# Fitting a minibinder to the LytTR domain of VPA0021

The target was the HTH LytTR-type domain of VPA0021, an uncharacterized response regulatory protein from Vibrio parahaemolyticus serotype O3:K6.

Target sequence: IKATQGDDIHLIATSDVLYFKAEEKYVSVYAQQGKGEVQEYLIRTSLKELIGQLNPEQFWQVHRSSVVQVSKISKVNKDFAGRMFVYVGETKLPVSRASQSLFKGM

Starting minibinder, 67 residues: SEFSVTVDAAEWRRILAGYQQMLQQYRQQGSSEEELAAGLRRARRSMWNRLERALEEAAEKKRAANQ

Modelled complex:
């Protein structure tokens, strides 16, 4: 994946990606190489276009704005209200109820 | 929070391994594209069902501990 950080262009292995987050005009890529810090990179594309290029066995859309690499999930939490969250690294991401329905095979 | 339940890393990795094994089995069967897509949906459903069961078991343990 070719993405930017500041003025630099980086080639990011998909195996290093924790998750993608859709923003107003770009997609943020959060990646971690080895045990280093999580880094944020930017791609000027839509989340829909990016999802079409990803392996659906490895990447799941858990929210309309979030796609996670399932092997990078470190734990799953459900609160008292029934809201579900996945953790990737130290980041807590909500799982929408619509996405939960898709996982069940609608 | 203290009123939430969690599937920890060890349990999640077991669930994930099951998912990956199901996908590998489908690929070894020489399946068509349609069969592989259906297999992916079944594997996701199986993984999701295991996750929900694990979350419910954790919730039950918390309720029992509060009695």
């Amino acid at each position: 994946i070719k993405a930017t950080q500041g003025d630099d262009i980086h080639l990011i292995a998909t195996s290093d990606v924790l998750y993608f987050k859709a923003e107003e005009k770009y997609v943020s890529v959060y990646a971690q190489q080895g045990k280093g810090e999580v880094q944020e990179y930017l791609i000027r594309t839509s989340l829909k276009e990016l999802i079409g290029q990803l392996n659906p066995e490895q990447f799941w859309q858990v929210h309309r704005s979030s796609v996670v690499q399932v092997s990078k999930i470190s734990k799953v939490n459900k609160d008292f209200a029934g809201r579900m969250f996945v953790y990737v690294g130290e980041t807590k991401l909500p799982v929408s109820r619509a996405s939960q329905s898709l996982f069940k095979g609608m | 929070s203290e009123f939430s339940v969690t599937v920890d890393a060890a349990e999640w990795r077991r669930i994930l391994a099951g998912y990956q094994q199901m996908l590998q089995q489908y690929r070894q069967q020489g399946s068509s594209e349609e069969e592989l897509a259906a297999g992916l949906r079944r594997a996701r459903r199986s993984m999701w069902n295991r996750l929900e069961r694990a979350l419910e078991e954790a919730a039950e343990k918390k309720r029992a501990a509060n009695q």

The site combined a target strand, S74 to D79, with a surface that included W60, V70, M84 and F103, flanked by the charges of E57 and K104. The binder laid a short strand, residues 4 to 7, alongside the target strand. Its first helix presented W12, L16, Y19, L23 and R27, while its second touched the target between positions 40 and 55.

All structures and effects on binding described here were computed predictions, and none was measured. Each design was made from the best one so far, called the template, and compared with it.

## The helices near target E57

Design 1 changed R to N at position 27 and L to I at position 40. Owing to these substitutions, the complex was predicted to weaken. Binder R27 had formed a salt bridge with target E57, to which the neutral asparagine offered only a hydrogen bond. In the second helix, I40 still touched target E57 but no longer P56. Either loss could have mattered, and the starting design remained the template.

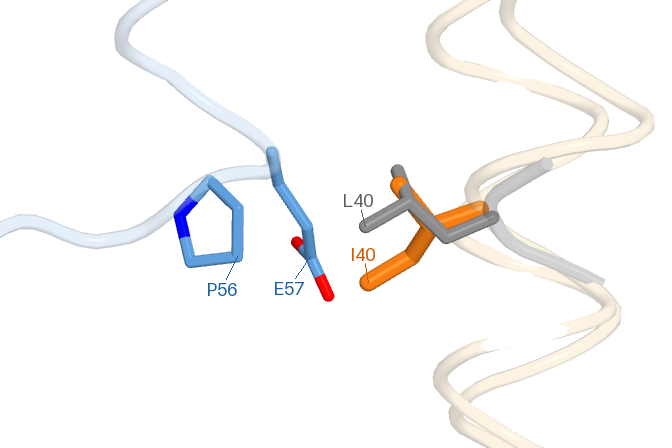
L to I at binder position 40, with the old side chain gray, the new one orange, and target P56 and E57 blue. Each close-up shows one of several predicted models, with close polar atoms joined by dashes; the text counts only contacts that most of the models share.

Design 2 changed Y to N at position 19 and R to N at position 27. When both were introduced, predicted binding weakened greatly. Binder Y19 had rested against target W60 and hydrogen bonded to both W60 and the E57 backbone. Asparagine was probably too short to do the same, but the variant could not be placed reliably on the target, so its contacts were unknown.

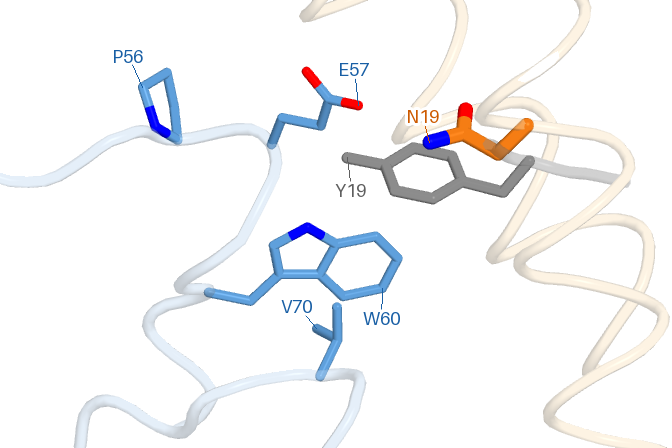
Y to N at binder position 19, with target P56, E57, W60 and V70.

## The paired strands and the adjoining helix faces

Design 3 changed F to N at position 3 and E to Q at position 11. In terms of predicted binding, the pair made the binder superior to the template. In the binder's opening loop, F3 had leaned on target F80, whereas N3 made a backbone-to-backbone hydrogen bond with it, plausibly extending the strand pairing. Position 11 had no lasting target contact, although removing its charge may have contributed. This design became the template.

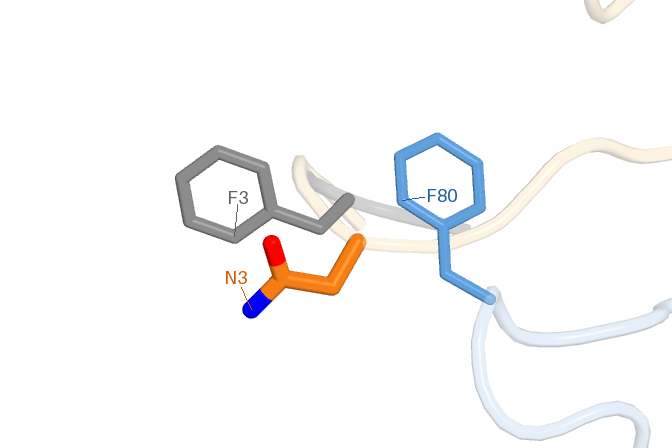
F to N at binder position 3, with target F80.

Design 4 changed S to D at position 4 and Y to F at position 19. In models of the complex, this variant bound less favorably than the template. Lacking the hydroxyl, F19 still lay against target E57 and W60 but hydrogen bonded to neither. On the binder strand, D4 lost the serine's hydrogen bond to target N77 and put a negative charge beside target D79. Both substitutions were plausible causes.

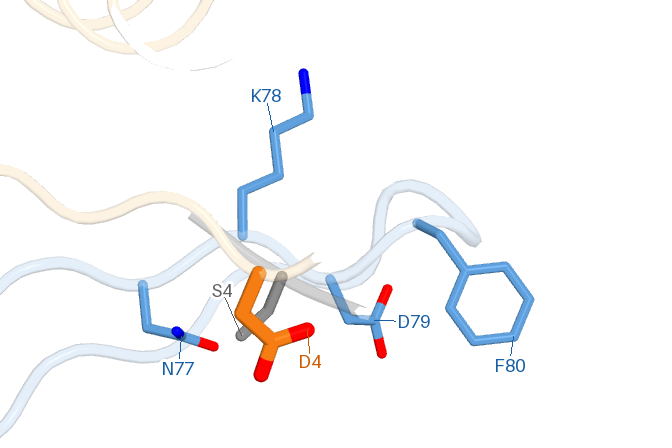
S to D at binder position 4, with target N77, K78, D79 and F80.

Design 5 changed W to L at position 12 and Y to I at position 19. Predicted binding with these substitutions worsened sharply. L12 preserved packing against target I73 and V76 but had no ring NH to donate to the V70 backbone. I19 only grazed target W60, and binder A9 lost its backbone bond to target S74. The first helix appeared to need more than hydrophobic contact from its aromatic residues.

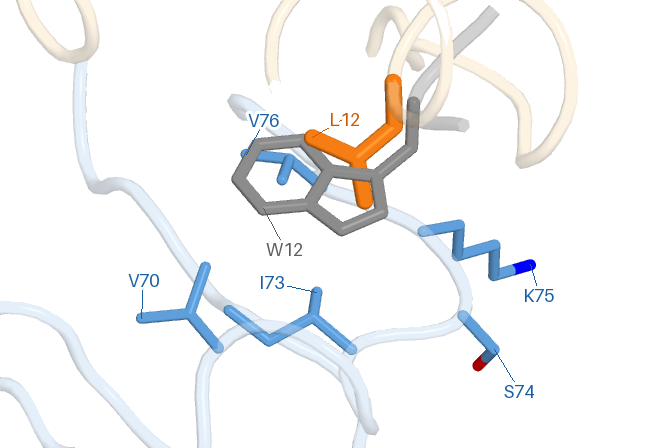
W to L at binder position 12, with target V70, I73, S74 and V76.

Design 6 changed V to W at position 5 and L to M at position 51. By prediction, these left the binder holding the target far less tightly. W5 kept the strand's backbone bonds but lost the valine's contact with target F80, while M51 reached target M84 as well as V76. Farther away, the bonds from binder A9 to target S74 and binder W12 to target V70 disappeared, suggesting that the larger side chains had shifted the binder.

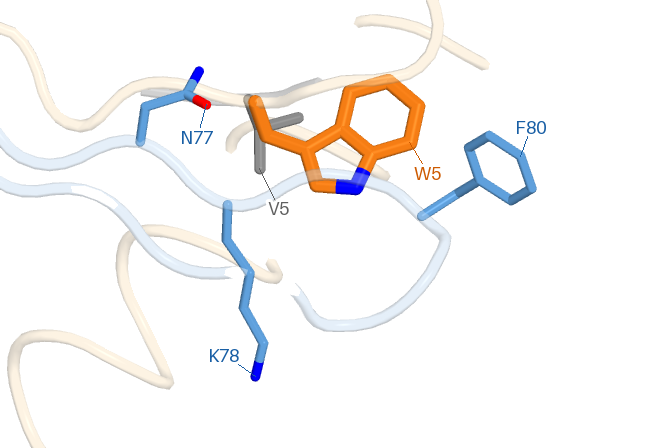
V to W at binder position 5, with target N77, K78 and F80.

Design 7 changed V to E at position 5 and T to Y at position 6. Owing to this pair, the modelled complex weakened. E5 lay against target K78 and Y6 against target K75 and N77, but both strand positions gave up their hydrogen bonds to N77. Binder N3 also lost its bond to target F80. The new contacts apparently could not replace the original pairing.

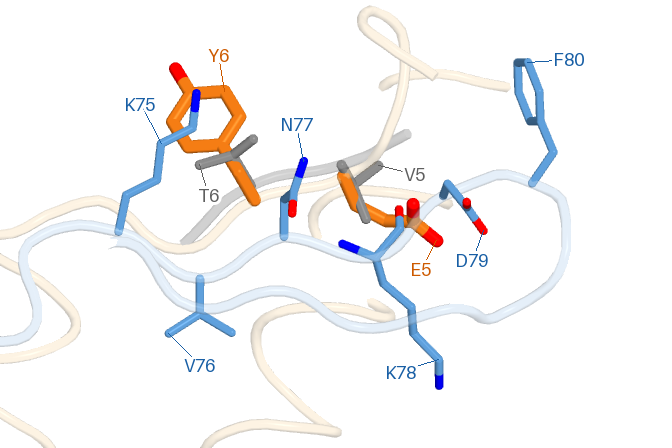
V to E at binder position 5 and T to Y at position 6, with target K75 through F80.

## The second helix and the edges of the site

Design 8 changed A to R at position 38 and E to M at position 52. When these were introduced, predicted binding improved slightly. Binder E52 had formed salt bridges with target K78 and K104, whereas M52 settled against target M84. Exposed salt bridges often yield little because water competes for the charges, so a nonpolar contact may have been a modestly better trade. R38 had no consistent target contact, but its effect was not tested separately. Both substitutions entered the template.

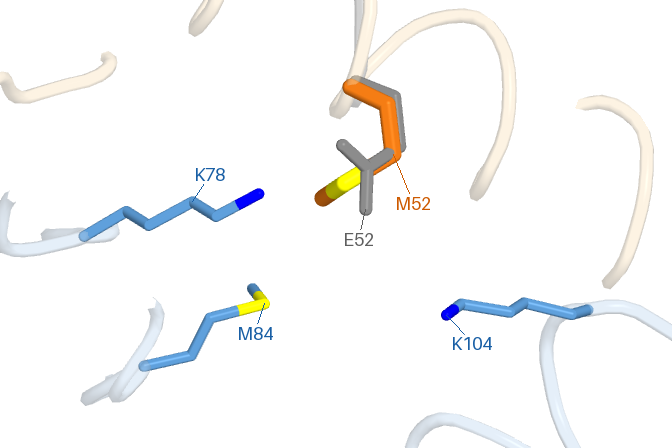
E to M at binder position 52, with target K78, M84 and K104.

Design 9 changed R to K at position 27 and R to A at position 44. In terms of predicted binding, it was on par with the template, which was retained. K27 preserved the salt bridge to target E57. A44 still touched target W60 and also met M106, suggesting that the long arginine was dispensable there.

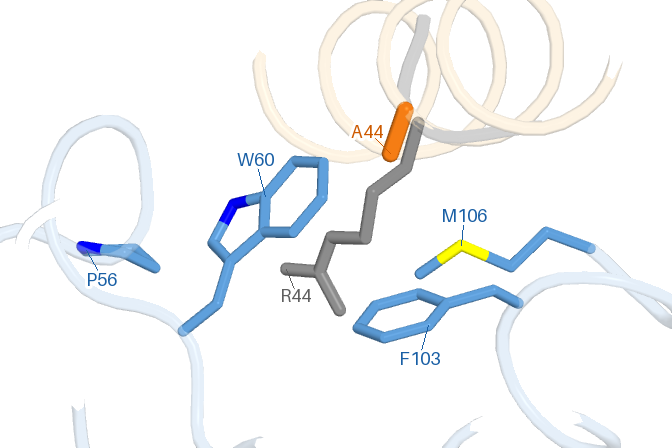
R to A at binder position 44, with target P56, W60, F103 and M106.

Design 10 changed S to D at position 4 and M back to E at position 52. In the computed complex, this variant bound less favorably than the template. E52 exchanged contact with target M84 for a salt bridge to K78. D4 kept the bond to target N77 this time, but binder N3 lost its backbone bond to target F80, as in design 4. Repulsion between binder D4 and target D79 was a possible factor in both designs.

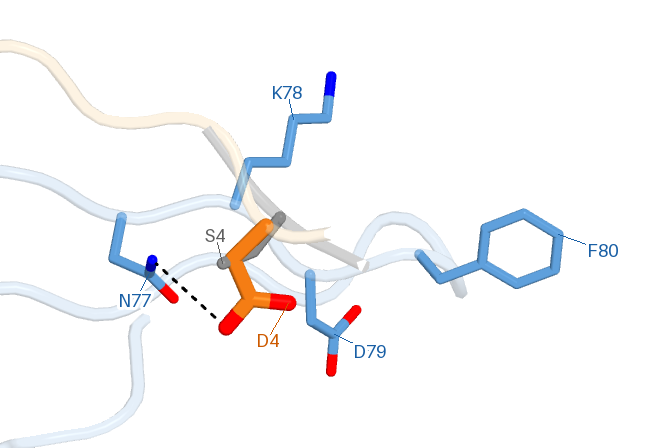
S to D at binder position 4, with target N77 through F80.

Design 11 changed Q to R at position 24 and R to Q at position 44. Predicted binding with this pair held, and the template stayed. Position 24 remained without a stable target contact. Q44 left target W60 for F103 and M106 and bonded to the P56 backbone, while binder Y19 lost its hold on W60. The gains and losses may have cancelled.

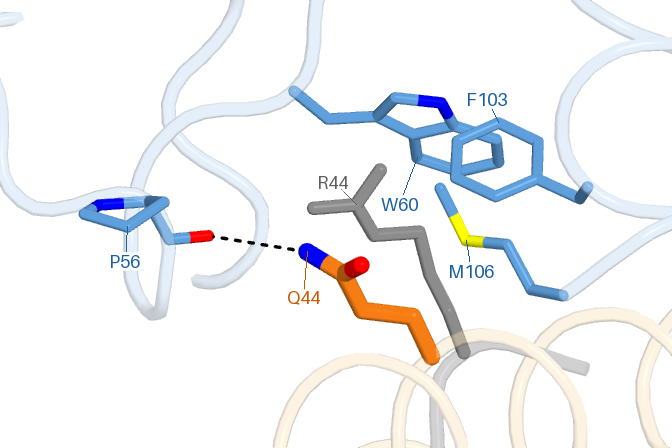
R to Q at binder position 44, with target P56, W60, F103 and M106.

Design 12 changed N to Y at position 3 and S to Y at position 4. These were expected to leave the binder less tightly bound. Y3 lay against target F80 without the backbone bond, much as the original phenylalanine had. Y4 bonded to target K92 instead of N77, and binder V5 lost its own bond to N77. Bulky rings seemed to disturb this end of the strand.

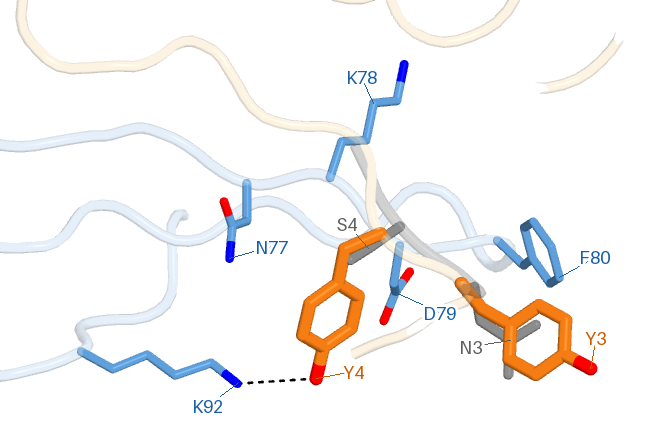
N to Y at binder position 3 and S to Y at position 4, with target N77, D79, F80 and K92.

Design 13 changed R to Y at position 44 and L to I at position 55. Owing to these substitutions, the predicted complex weakened greatly. Y44 added hydrogen bonds to target P56 and W60 and packed against F103 and M106, while I55 kept the leucine's contact with target K78. However, binder A9 and W12 lost their bonds to target S74 and V70, as in designs 5 and 6. Richer local contacts may have come at the expense of the first helix's seating.

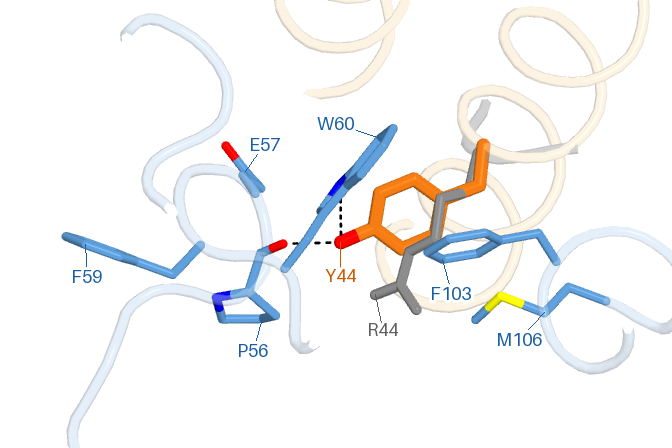
R to Y at binder position 44, with target P56, W60, F103 and M106.

Design 14 changed N to E at position 3 and R to Q at position 45. Once these were introduced, predicted binding weakened. E3 retained the backbone bond to target F80, and Q45 kept the contact with target K104 while adding a bond to its backbone. Although binder W48 lost touch with K104, the contacts did not clearly explain the result.

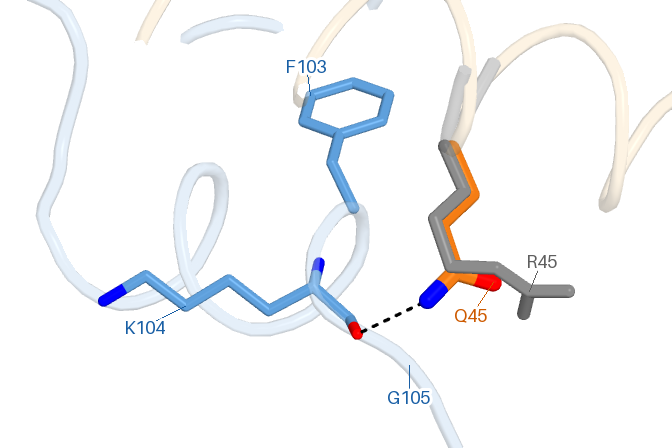
R to Q at binder position 45, with target F103, K104 and G105.

Design 15 changed R to Q at position 45 and K to E at position 61. In terms of modelled binding, it matched the template and was not adopted. Q45 touched target G105 instead of K104, and position 61 had no regular partner on the target. This tolerance of Q45 pointed to E3 as the likelier liability in design 14, perhaps because its charge lay near target D79.

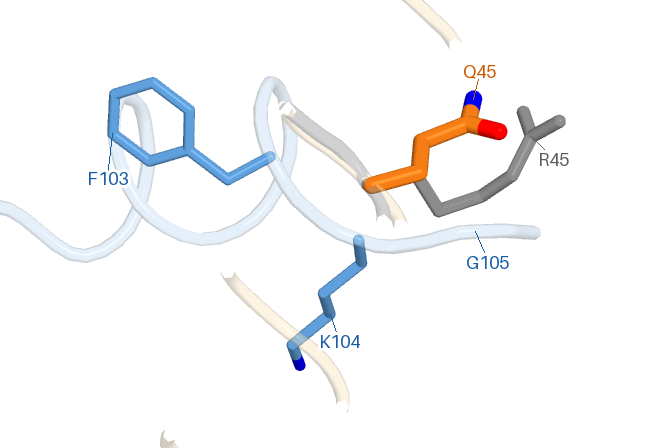
R to Q at binder position 45, beside target F103 through G105.

## Around target W60 and the outer helix surfaces

Design 16 changed R to K at position 27 and M to A at position 47. In models of the complex, this variant bound more favorably than the template and replaced it. K27 maintained the salt bridge to target E57. Binder M47 had packed against target W60, which A47 scarcely reached, and binder W12 now met W60 instead of V76. The smaller residue may have made room for the two tryptophans to meet. Design 9 hinted that K27 was neutral, but neither substitution was tested alone.

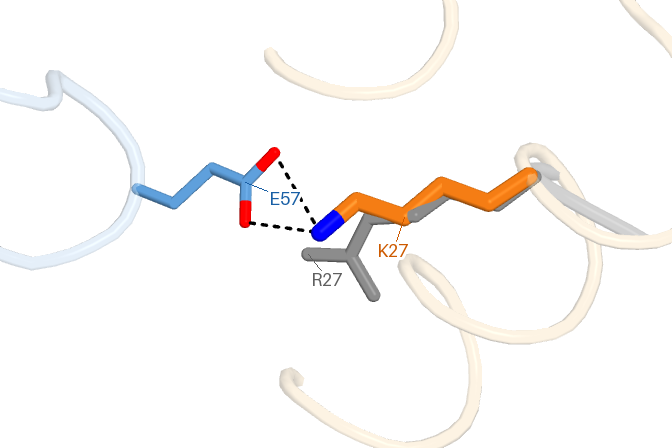
R to K at binder position 27, with target E57.

Design 17 changed A to S at position 10 and R to I at position 42. By prediction, these left the binder holding the target about as tightly. Neither helical position engaged the target consistently before or after, which probably explained the tolerance. The template was kept.

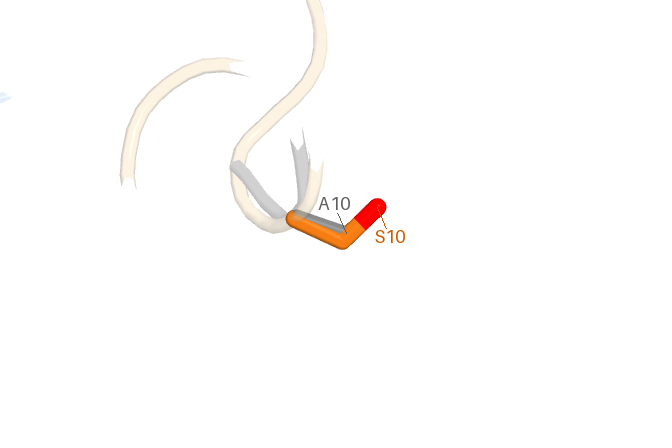
A to S at binder position 10, with no target residue near enough to be drawn.

## The interface as a whole

Design 16 was the best overall, with predicted binding far better than at the start. It carried F to N at position 3, E to Q at 11, R to K at 27, A to R at 38, M to A at 47 and E to M at 52, and its interface was modelled with confidence.

Final sequence: SENSVTVDAAQWRRILAGYQQMLQQYKQQGSSEEELARGLRRARRSAWNRLMRALEEAAEKKRAANQ

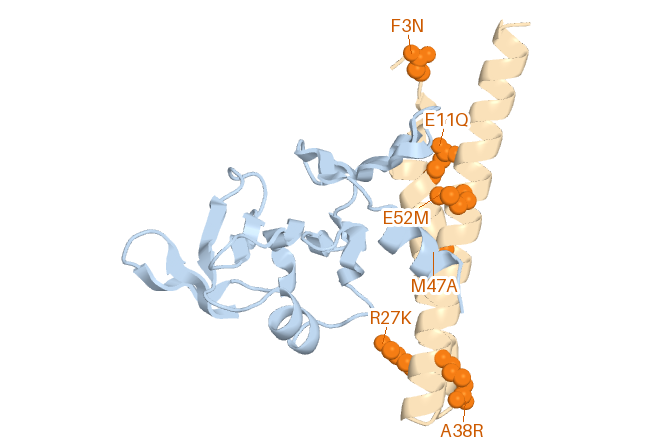
The final complex, with the target pale blue, the binder pale orange and side chains that differ from the start as orange spheres.

The predictions favored a binder that paired its backbone with target S74 to F80, using compact, uncharged residues: N3, S4, V5, T6, V7 and A9. On the first helix, they favored W12 and Y19, aromatics able both to pack and to hydrogen bond, and a positive charge at 27 facing target E57. On the second helix, the preferred combination had a small residue at 47 and a nonpolar one at 52, while position 44 accepted R, A or Q. Binder L16, L23 and W48 also supplied packing but were never varied.

Because substitutions came in pairs, the cautions remained inferences. The predictions argued against acidic or bulky aromatic residues at binder positions 3 to 6, against removing the hydrogen bond donors at 12 and 19, and against larger side chains whose new contacts came with loss of the bonds to the target backbone at V70 and S74.